User: The target is a zinc-binding protein.

Target sequence: MSEEKGVEWKAGKNTHENIVYACFGGLSNTGITAAMAAMEVVKELGLQKVAIGCLAGLPTKVDPVYGKTRAAVKVVTVDGCPFECGKKIVEAAGFKIAKSIVLTRDVGMKKKALHEDIITNNTKPLMEYLSKDDIEKAKELIIKAILSP

Starting minibinder sequence: SKRRVRELRRESLENGGELSDEQMKELRSILEKAIEEDDAQLVGMIAMFADMMPLISFMNGNEKLLTFAAIITSMTDKYAMRKVMEDEAANS

The predicted pose of the binder on its target:
């Protein structure tokens, strides 16, 4: 979907080199870990090296999202579970994926839904649902994918 | 509601990317209605608005905004997967 007055996306030297798509998939520890790891990658490598993709922008036809993805050297997906929502959405949009990471497979995480706690406003601090070790492992997998030849 | 989402985004940018509790409630309400009405253009606008919220909330230590960003992004990702599944069914 293009805005009637949408902006044409053009690749250039100010374009992010690579893009990471993380799927929240549902309010789960693995989905949130995927997002946190992607943010840590951006903090470490910088926005010129890697951008975080707007996953929903692909099936909703947001032109700038398509432009960023088309211009990227590598597209990496990080999914919280084996359904691979992020991978499927990116592939359905017609983009080649350099690496597909699945946290239950590649980090060994067990998926736990946080949905009820959030809806009932009975949440603990977000980091108490997560493991810093898991986030670090996911971060290193994404960085390895981005920096691979 | 597209005008209101654009206004909320502008107000957020003027406030360092942050949102007030009332702005969060309003944006979530708009998104819920857009999903119910299957308004893909509006869902896409909100998703693009929400794109940087996790990073901003993480950098600023604003855990309420981080939780909100998780909720919004989960809703838009679920909608996105639904649209992909619908397109596959239409082509089968």
């Amino acid at each position: 979907m293009s805005e009637e007055k949408g902006v044409e996306w053009k690749a250039g030297k100010n374009t992010h080199e690579n893009i990471v798509y993380a799927c929240f998939g549902g309010l789960s520890n693995t989905g949130i870990t995927a997002a946190m790891a992607a943010m840590e990658v951006v903090k470490e490598l910088g926005l010129q090296k890697v951008a975080i993709g707007c996953l929903a922008g692909l099936p909703t036809k947001v032109d700038p999202v398509y432009g960023k993805t088309r211009a990227a050297v590598k597209v990496v997906t990080v999914d919280g579970c084996p359904f691979e929502c992020g991978k499927k959405i990116v592939e359905a949009a017609g983009f080649k994926i350099a690496k597909s990471i699945v946290l239950t497979r590649d980090v060994g995480m067990k998926k736990k839904a946080l949905h009820e706690d959030i809806i009932t406003n009975n949440t603990k601090p977000l980091m108490e649902y997560l493991s810093k070790d898991d986030i670090e492992k996911a971060k290193e997998l994404i960085i390895k994918a981005i920096l691979s030849p | 509601s597209k005008r209101r989402v654009r206004e909320l985004r502008r107000e957020s940018l003027e406030n360092g990317g942050e949102l007030s509790d009332e702005q969060m409630k309003e944006l979530r309400s708009i998104l819920e209605k857009a999903i119910e009405e299957d308004d893909a253009q509006l869902v896409g606008m909100i998703a693009m608005f929400a794109d940087m919220m996790p990073l901003i909330s993480f950098m600023n230590g604003n855990e309420k905004l981080l939780t909100f960003a998780a909720i919004i992004t989960s809703m838009t990702d679920k909608y996105a997967m639904r649209k992909v599944m619908e397109d596959e069914a239409a082509n089968s």

All structures and effects on binding here come from computation, not measurement. What does the first step, E63F/A70N, do?

Model: The binder's Glu63 lies against the target's Pro125 and hydrogen-bonds to its Leu126 backbone, while binder Ala70 rests on target Phe24. Predicted affinity decreases, so the starting design remains the parent sequence. The variant has no reliable bound arrangement. Losing the hydrogen bond or putting a polar amide against an aromatic ring could be responsible.

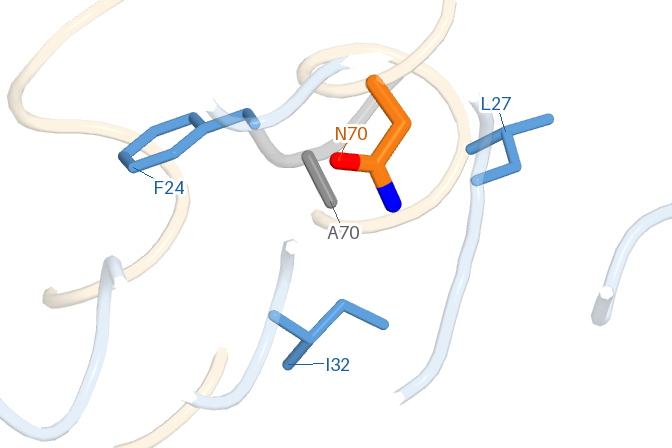
A70N near target Phe24, Leu27 and Ile32, with the old side chain gray, the new one orange and target residues blue. Only one of the repeated predictions is pictured each time, with dashes for its possible hydrogen bonds; a bond that most other predictions lack is treated as absent in the text.

User: What about M48W, in the third helix?

Model: Binder Met48 touches the target's Val62 and Pro64. With tryptophan, predicted affinity is much higher, and this variant becomes the parent sequence. The ring keeps both contacts and adds target Trp9 and Val65, probably because its broad face covers more nonpolar surface than methionine can. Elsewhere, the binder gains contacts with target Val42 and Cys23 but loses Phe83.

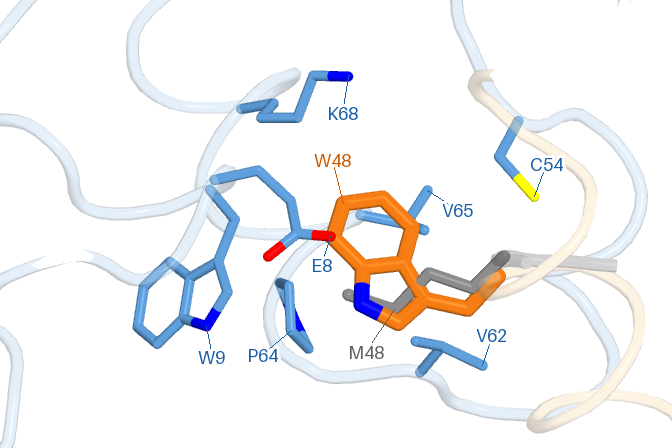
M48W among target Trp9, Val62, Pro64 and Val65.

User: How does D77Q, in the fourth helix, fare?

Model: Binder Asp77 hydrogen-bonds to the backbone of target Phe24 and sits against target Cys23 and Leu55. Predicted affinity decreases sharply, and the change is dropped. No dependable complex emerges, so the new contacts are unknown. This particular parent sequence may have trouble accommodating the longer, neutral side chain.

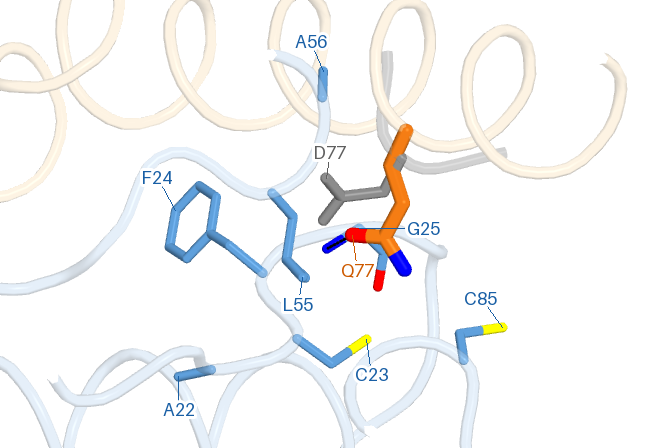
D77Q beside target Cys23, Phe24 and Leu55.

User: And R28M/D77S?

Model: Arg28, in the binder's second helix, has no lasting contact with the target, whereas Asp77 makes that backbone hydrogen bond. The pair gives far lower predicted affinity and is not kept. The binder cannot be placed with confidence. Serine may be too short to replace aspartate, though its effect is not isolated.

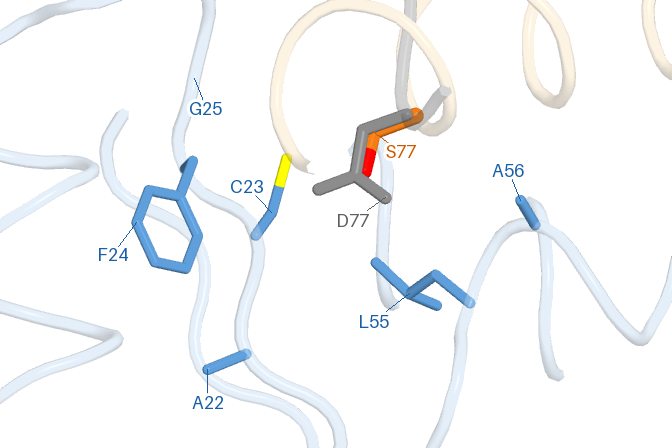
D77S with target Cys23, Phe24 and Leu55.

User: What happens with R28N/F58I?

Model: Binder Arg28 has no steady partner, while Phe58, in the third helix, lies across the target's helical Met36, Met39 and Glu40. Predicted affinity is lower, so the parent sequence stays. Asn28 also finds no partner, and Ile58 keeps the methionines but loses Glu40. A smaller, branched side chain may cover this helix less well, although contacts also shift elsewhere and either change could contribute.

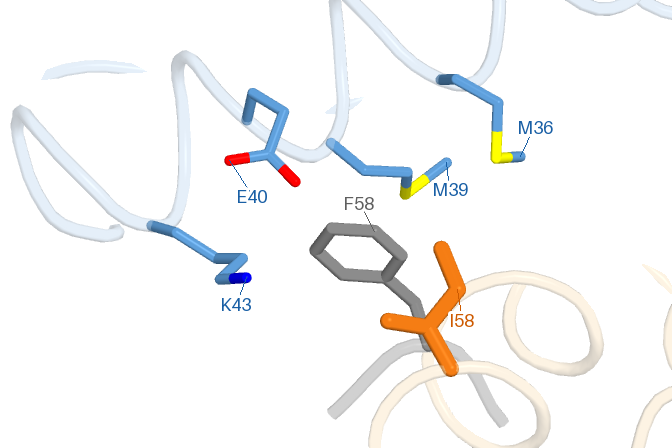
F58I against target Met36, Met39, Glu40 and Lys43.

User: What does F58A/D77S do?

Model: It replaces both the binder's ring on that target helix and its aspartate at the target's Phe24 backbone. There is a large decrease in predicted affinity, and neither change is retained. The bound position is uncertain, but shortening both side chains plausibly weakens two separate footholds at once.

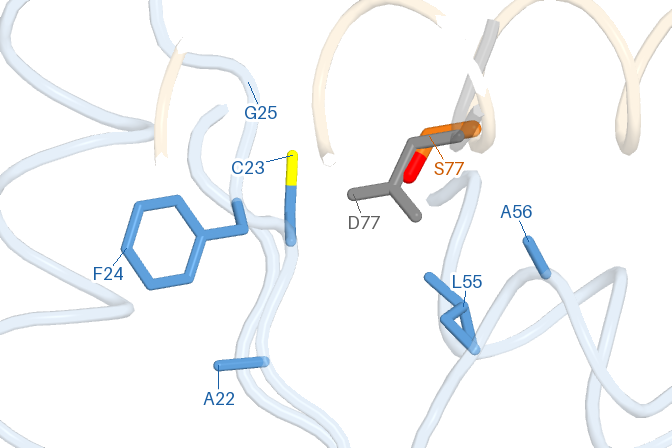
D77S near target Ala22, Cys23, Phe24 and Gly25.

User: How about D51N/E63D?

Model: Binder Asp51 touches target Cys54 and forms a salt bridge with target Lys68. Binder Glu63 now only grazes the target's Leu126 and Met127. Predicted affinity increases, and both changes join M48W in the parent sequence.

Asn51 gives up the salt bridge, keeps Cys54 and hydrogen-bonds to the backbone of target Ile52, while Asp63 settles against target Pro125. Unlike a carboxylate, an amide can donate a hydrogen bond, which may serve better here than the charge pair. The shorter acid at position 63 may also help, so neither change earns the credit alone.

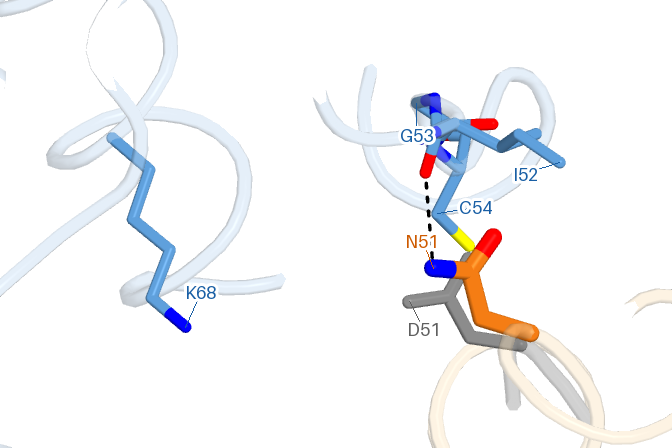
D51N alongside target Ile52, Gly53, Cys54 and Lys68.

User: What comes of L55F/S74T?

Model: The binder's Leu55 meets target Met39, Val42 and Leu47, and its Ser74 touches target Leu27. This step lowers predicted affinity and is set aside. Thr74 adds a hydrogen bond to the target's Gly26 backbone, but Phe55 keeps only Met39, and contacts with target Pro125 and Ile118 are lost elsewhere. The rigid ring may fit less well than leucine, or threonine's extra methyl may nudge the fourth helix.

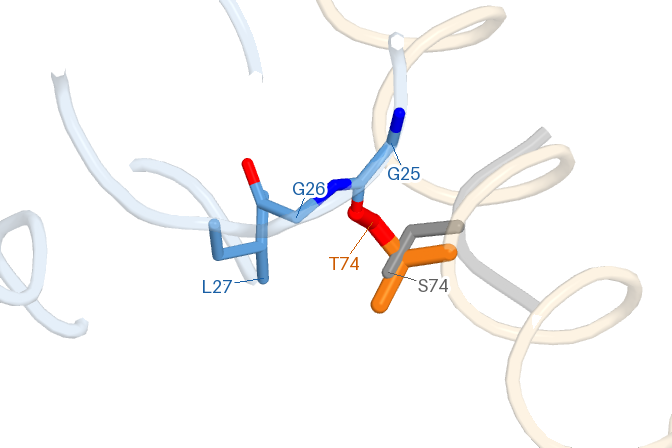
S74T next to target Gly25, Gly26 and Leu27.

User: And L55M/F58L?

Model: Together, binder Leu55 and Phe58 cover target Met36, Met39, Glu40, Val42 and Leu47. Predicted affinity is about the same, and the parent sequence stands. Met55 retains Met39 and Val42, while Leu58 reaches only Met39. New contacts elsewhere, including a salt bridge from binder Arg28 to target Glu116, may offset the reduced coverage, and both replacements are still hydrophobic.

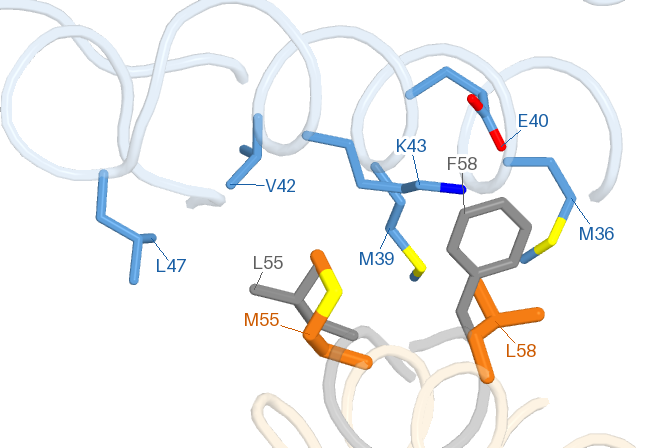
L55M/F58L facing target Met36, Met39, Val42 and Leu47.

User: What is the effect of G44Q/T67H?

Model: Binder Gly44 just brushes target Thr60 and Val62, and binder Thr67 skims target Ile118, Asn122 and Leu126. Predicted affinity is much lower, so the pair is discarded. There is no trustworthy bound structure to inspect. Both positions lie close to the target and may lack room for these larger side chains.

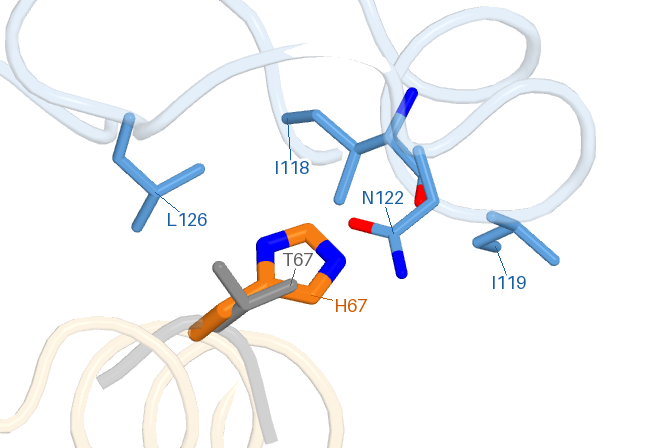
T67H laid onto the parent sequence's pose, near target Ile118, Ile119, Asn122 and Leu126.

User: What if W48M restores the methionine?

Model: Binder Trp48 currently rests on target Cys54, Val62, Pro64 and Val65. Predicted affinity decreases greatly, so tryptophan stays. Methionine holds the valines but loses Cys54 and Pro64. Having been exchanged alone in both directions, this position gives good grounds to infer that the large ring's coverage matters.

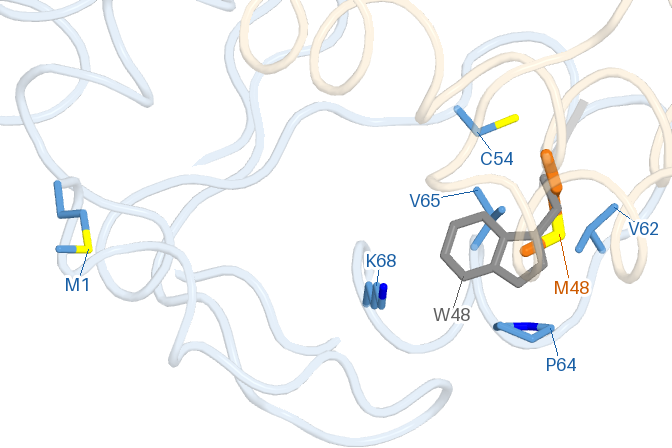
W48M amid target Cys54, Val62, Pro64 and Val65.

User: What does D77Q do in the current parent sequence?

Model: Binder Asp77 still contacts target Cys23, Leu55 and the Phe24 backbone. Predicted affinity is essentially unchanged, and aspartate is retained. Gln77 loses Cys23, keeps the target's Leu55 and hydrogen-bonds to its backbone at both Ala22 and Phe24, so a negative charge seems dispensable here. The same change is very costly without D51N/E63D, which suggests that its effect depends on the surrounding sequence. The contacts do not show why.

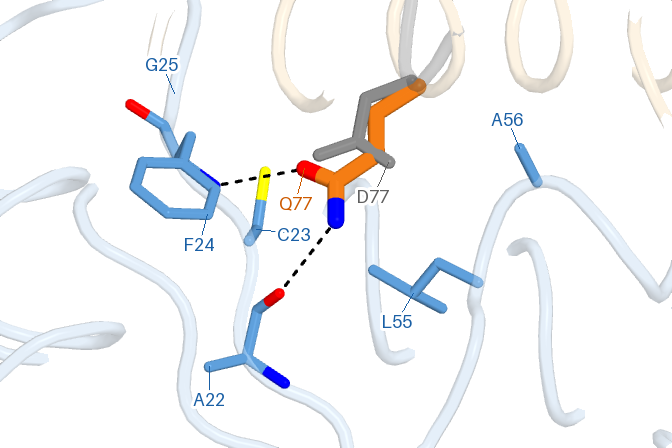
D77Q by target Ala22, Cys23, Phe24 and Leu55.

User: How does T73Y/D77W turn out?

Model: Binder Thr73 leans on target Phe24, whose backbone bonds to binder Asp77. The result is lower predicted affinity, leaving the parent sequence as it is. Tyr73 keeps Phe24 and adds a hydrogen bond to the target's Gly53 backbone, while Trp77 moves to target Gly25, Gly26 and Cys85. These additions may not repay the lost hydrogen bond to Phe24, though tyrosine could carry its own cost.

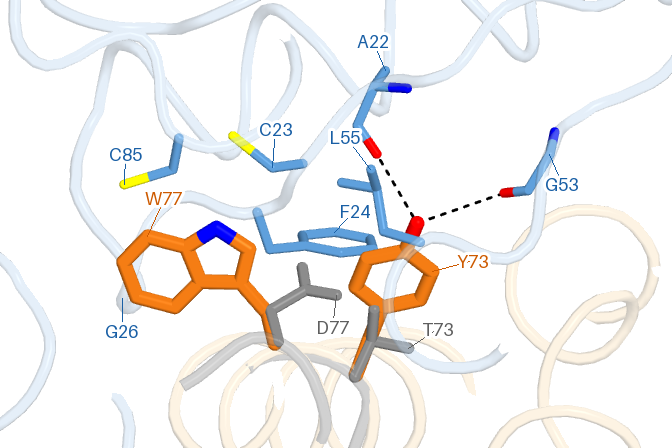
T73Y/D77W with target Phe24, Gly26, Gly53 and Cys85.

User: What about R9L/L66W?

Model: Arg9, in the binder's first helix, makes no persistent target contact, while binder Leu66 touches target Met36 and Leu126. Predicted affinity decreases steeply, and both changes are dropped. Leu9 remains unengaged, and Trp66 adds target Met39, but other binder residues lose target Val42, Glu40 and Pro125. The bulky ring may displace its neighbors, although an effect of Leu9 on the binder's fold is also possible.

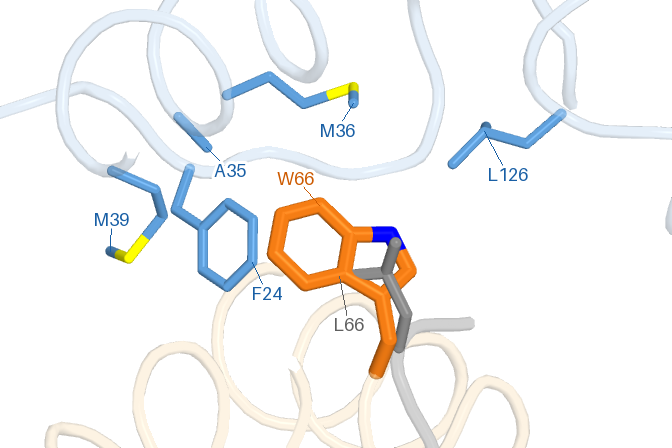
L66W near target Met36, Met39 and Leu126.

User: And P54I/T67I?

Model: Binder Pro54 sits on target Met39, and binder Thr67 lightly touches target Ile118, Asn122 and Leu126. Predicted affinity is far lower than for the parent sequence, which is kept. Ile54 adds target Phe24, and new backbone hydrogen bonds appear elsewhere, yet Ile67 has no stable contact and other binder residues lose their hold on target Val42, Met36 and Pro125. Replacing proline may reshape the third helix, but the contacts do not settle the cause.

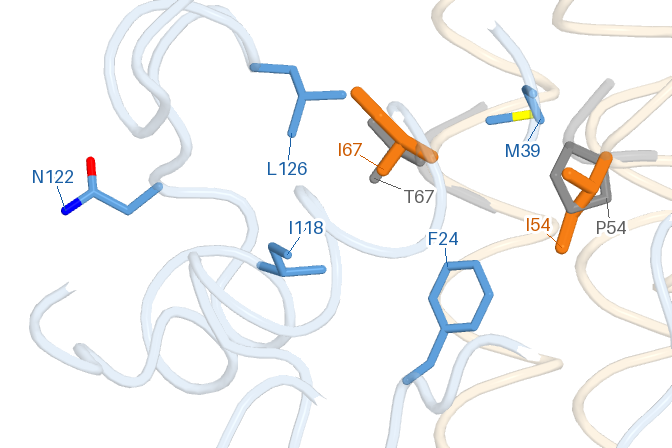
P54I/T67I beside target Phe24, Met39, Ile118 and Leu126.

User: What does T76W do?

Model: Binder Thr76 scarcely reaches target Ala56. Tryptophan brings a large decrease in predicted affinity and is not adopted. With no reliable placement of the binder, the reason is uncertain, but a light contact need not mean spare room, and the ring may simply be too large.

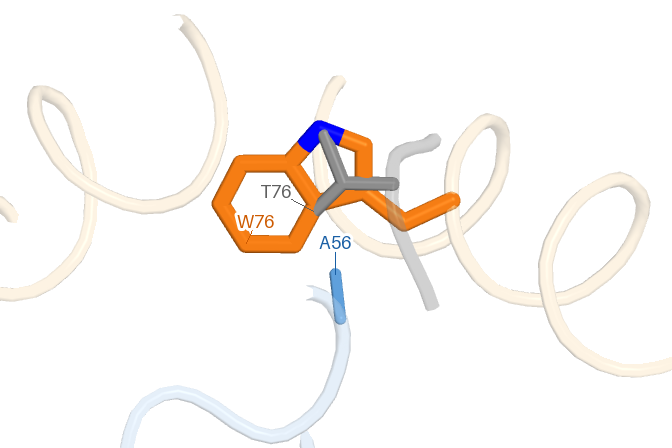
T76W next to target Ala56.

User: How does I71K fare?

Model: Binder Ile71 nestles against the target's Ile118 and Ile119. With lysine, predicted affinity is much lower, so isoleucine remains. Lys71 loses both partners and only grazes target Leu27. A charged, flexible side chain is probably a poor match for this hydrophobic patch.

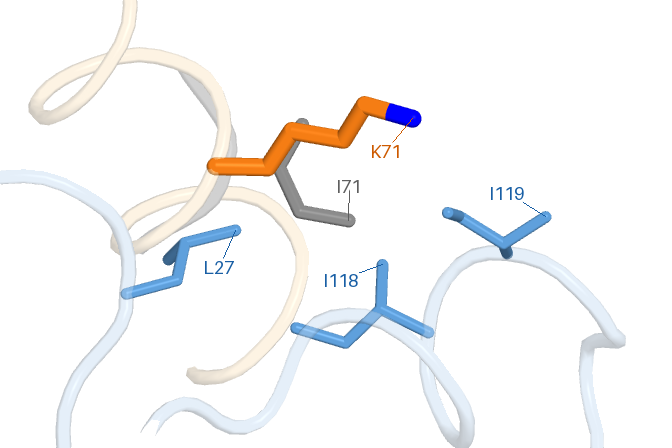
I71K with target Leu27, Ile118 and Ile119.

User: What happens with Y79S/A80V?

Model: Binder Tyr79 rests on target Thr60, and binder Ala80 fits against target Ala56 and Pro59. Predicted affinity decreases markedly, and the pair is not carried forward. The modelled complex is too uncertain to give new contacts. Serine may remove useful aromatic surface, valine may crowd a space suited to alanine, or both.

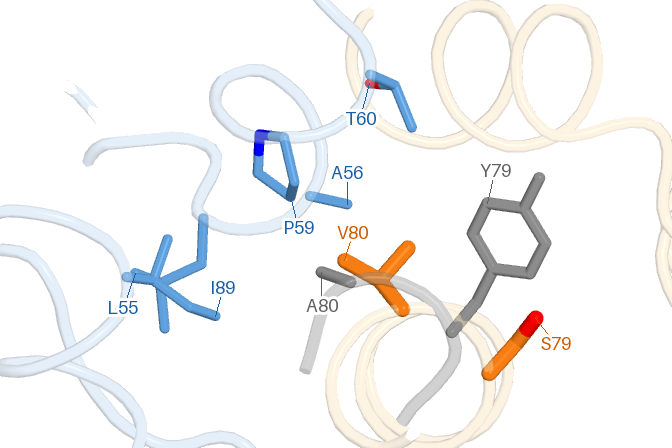
Y79S/A80V near target Ala56, Pro59 and Thr60.

User: Which design is best overall?

Model: It is the one carrying M48W/D51N/E63D, with a confidently modelled interface and much higher predicted affinity than the starting design.

Final sequence: SKRRVRELRRESLENGGELSDEQMKELRSILEKAIEEDDAQLVGMIAWFANMMPLISFMNGNDKLLTFAAIITSMTDKYAMRKVMEDEAANS

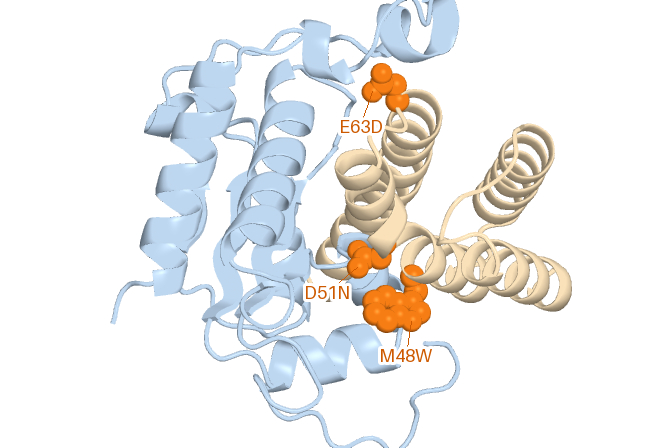
The whole final complex, with the target pale blue, the binder pale orange and side chains that differ from the start as orange spheres.

User: What does this target want from a binder?

Model: The predictions favor a largely hydrophobic face on the binder's third and fourth helices, with polar groups placed to meet the target's backbone. The clearest preferences are a large aromatic at position 48, covering target Cys54, Val62, Pro64 and Val65, and a nonpolar side chain at 71, against target Ile118 and Ile119.

Binder Asn51 and Asp63 are favored as a pair. Position 77 appears to suit a hydrogen-bonding partner for the target's Phe24 backbone: aspartate, or glutamine when that pair is present. Binder Pro54, Leu55 and Phe58 surround target Met39, with L55M/F58L tolerated. Binder Met81 and Val84 extend the interface around target Ile89, though no step tests them.

The predictions argue against lysine at 71 and tryptophan at 76. Less certainly, because the changes come in pairs, they also discourage added bulk at binder positions 44, 66, 67, 70 and 80, and very small side chains at 58, 77 and 79.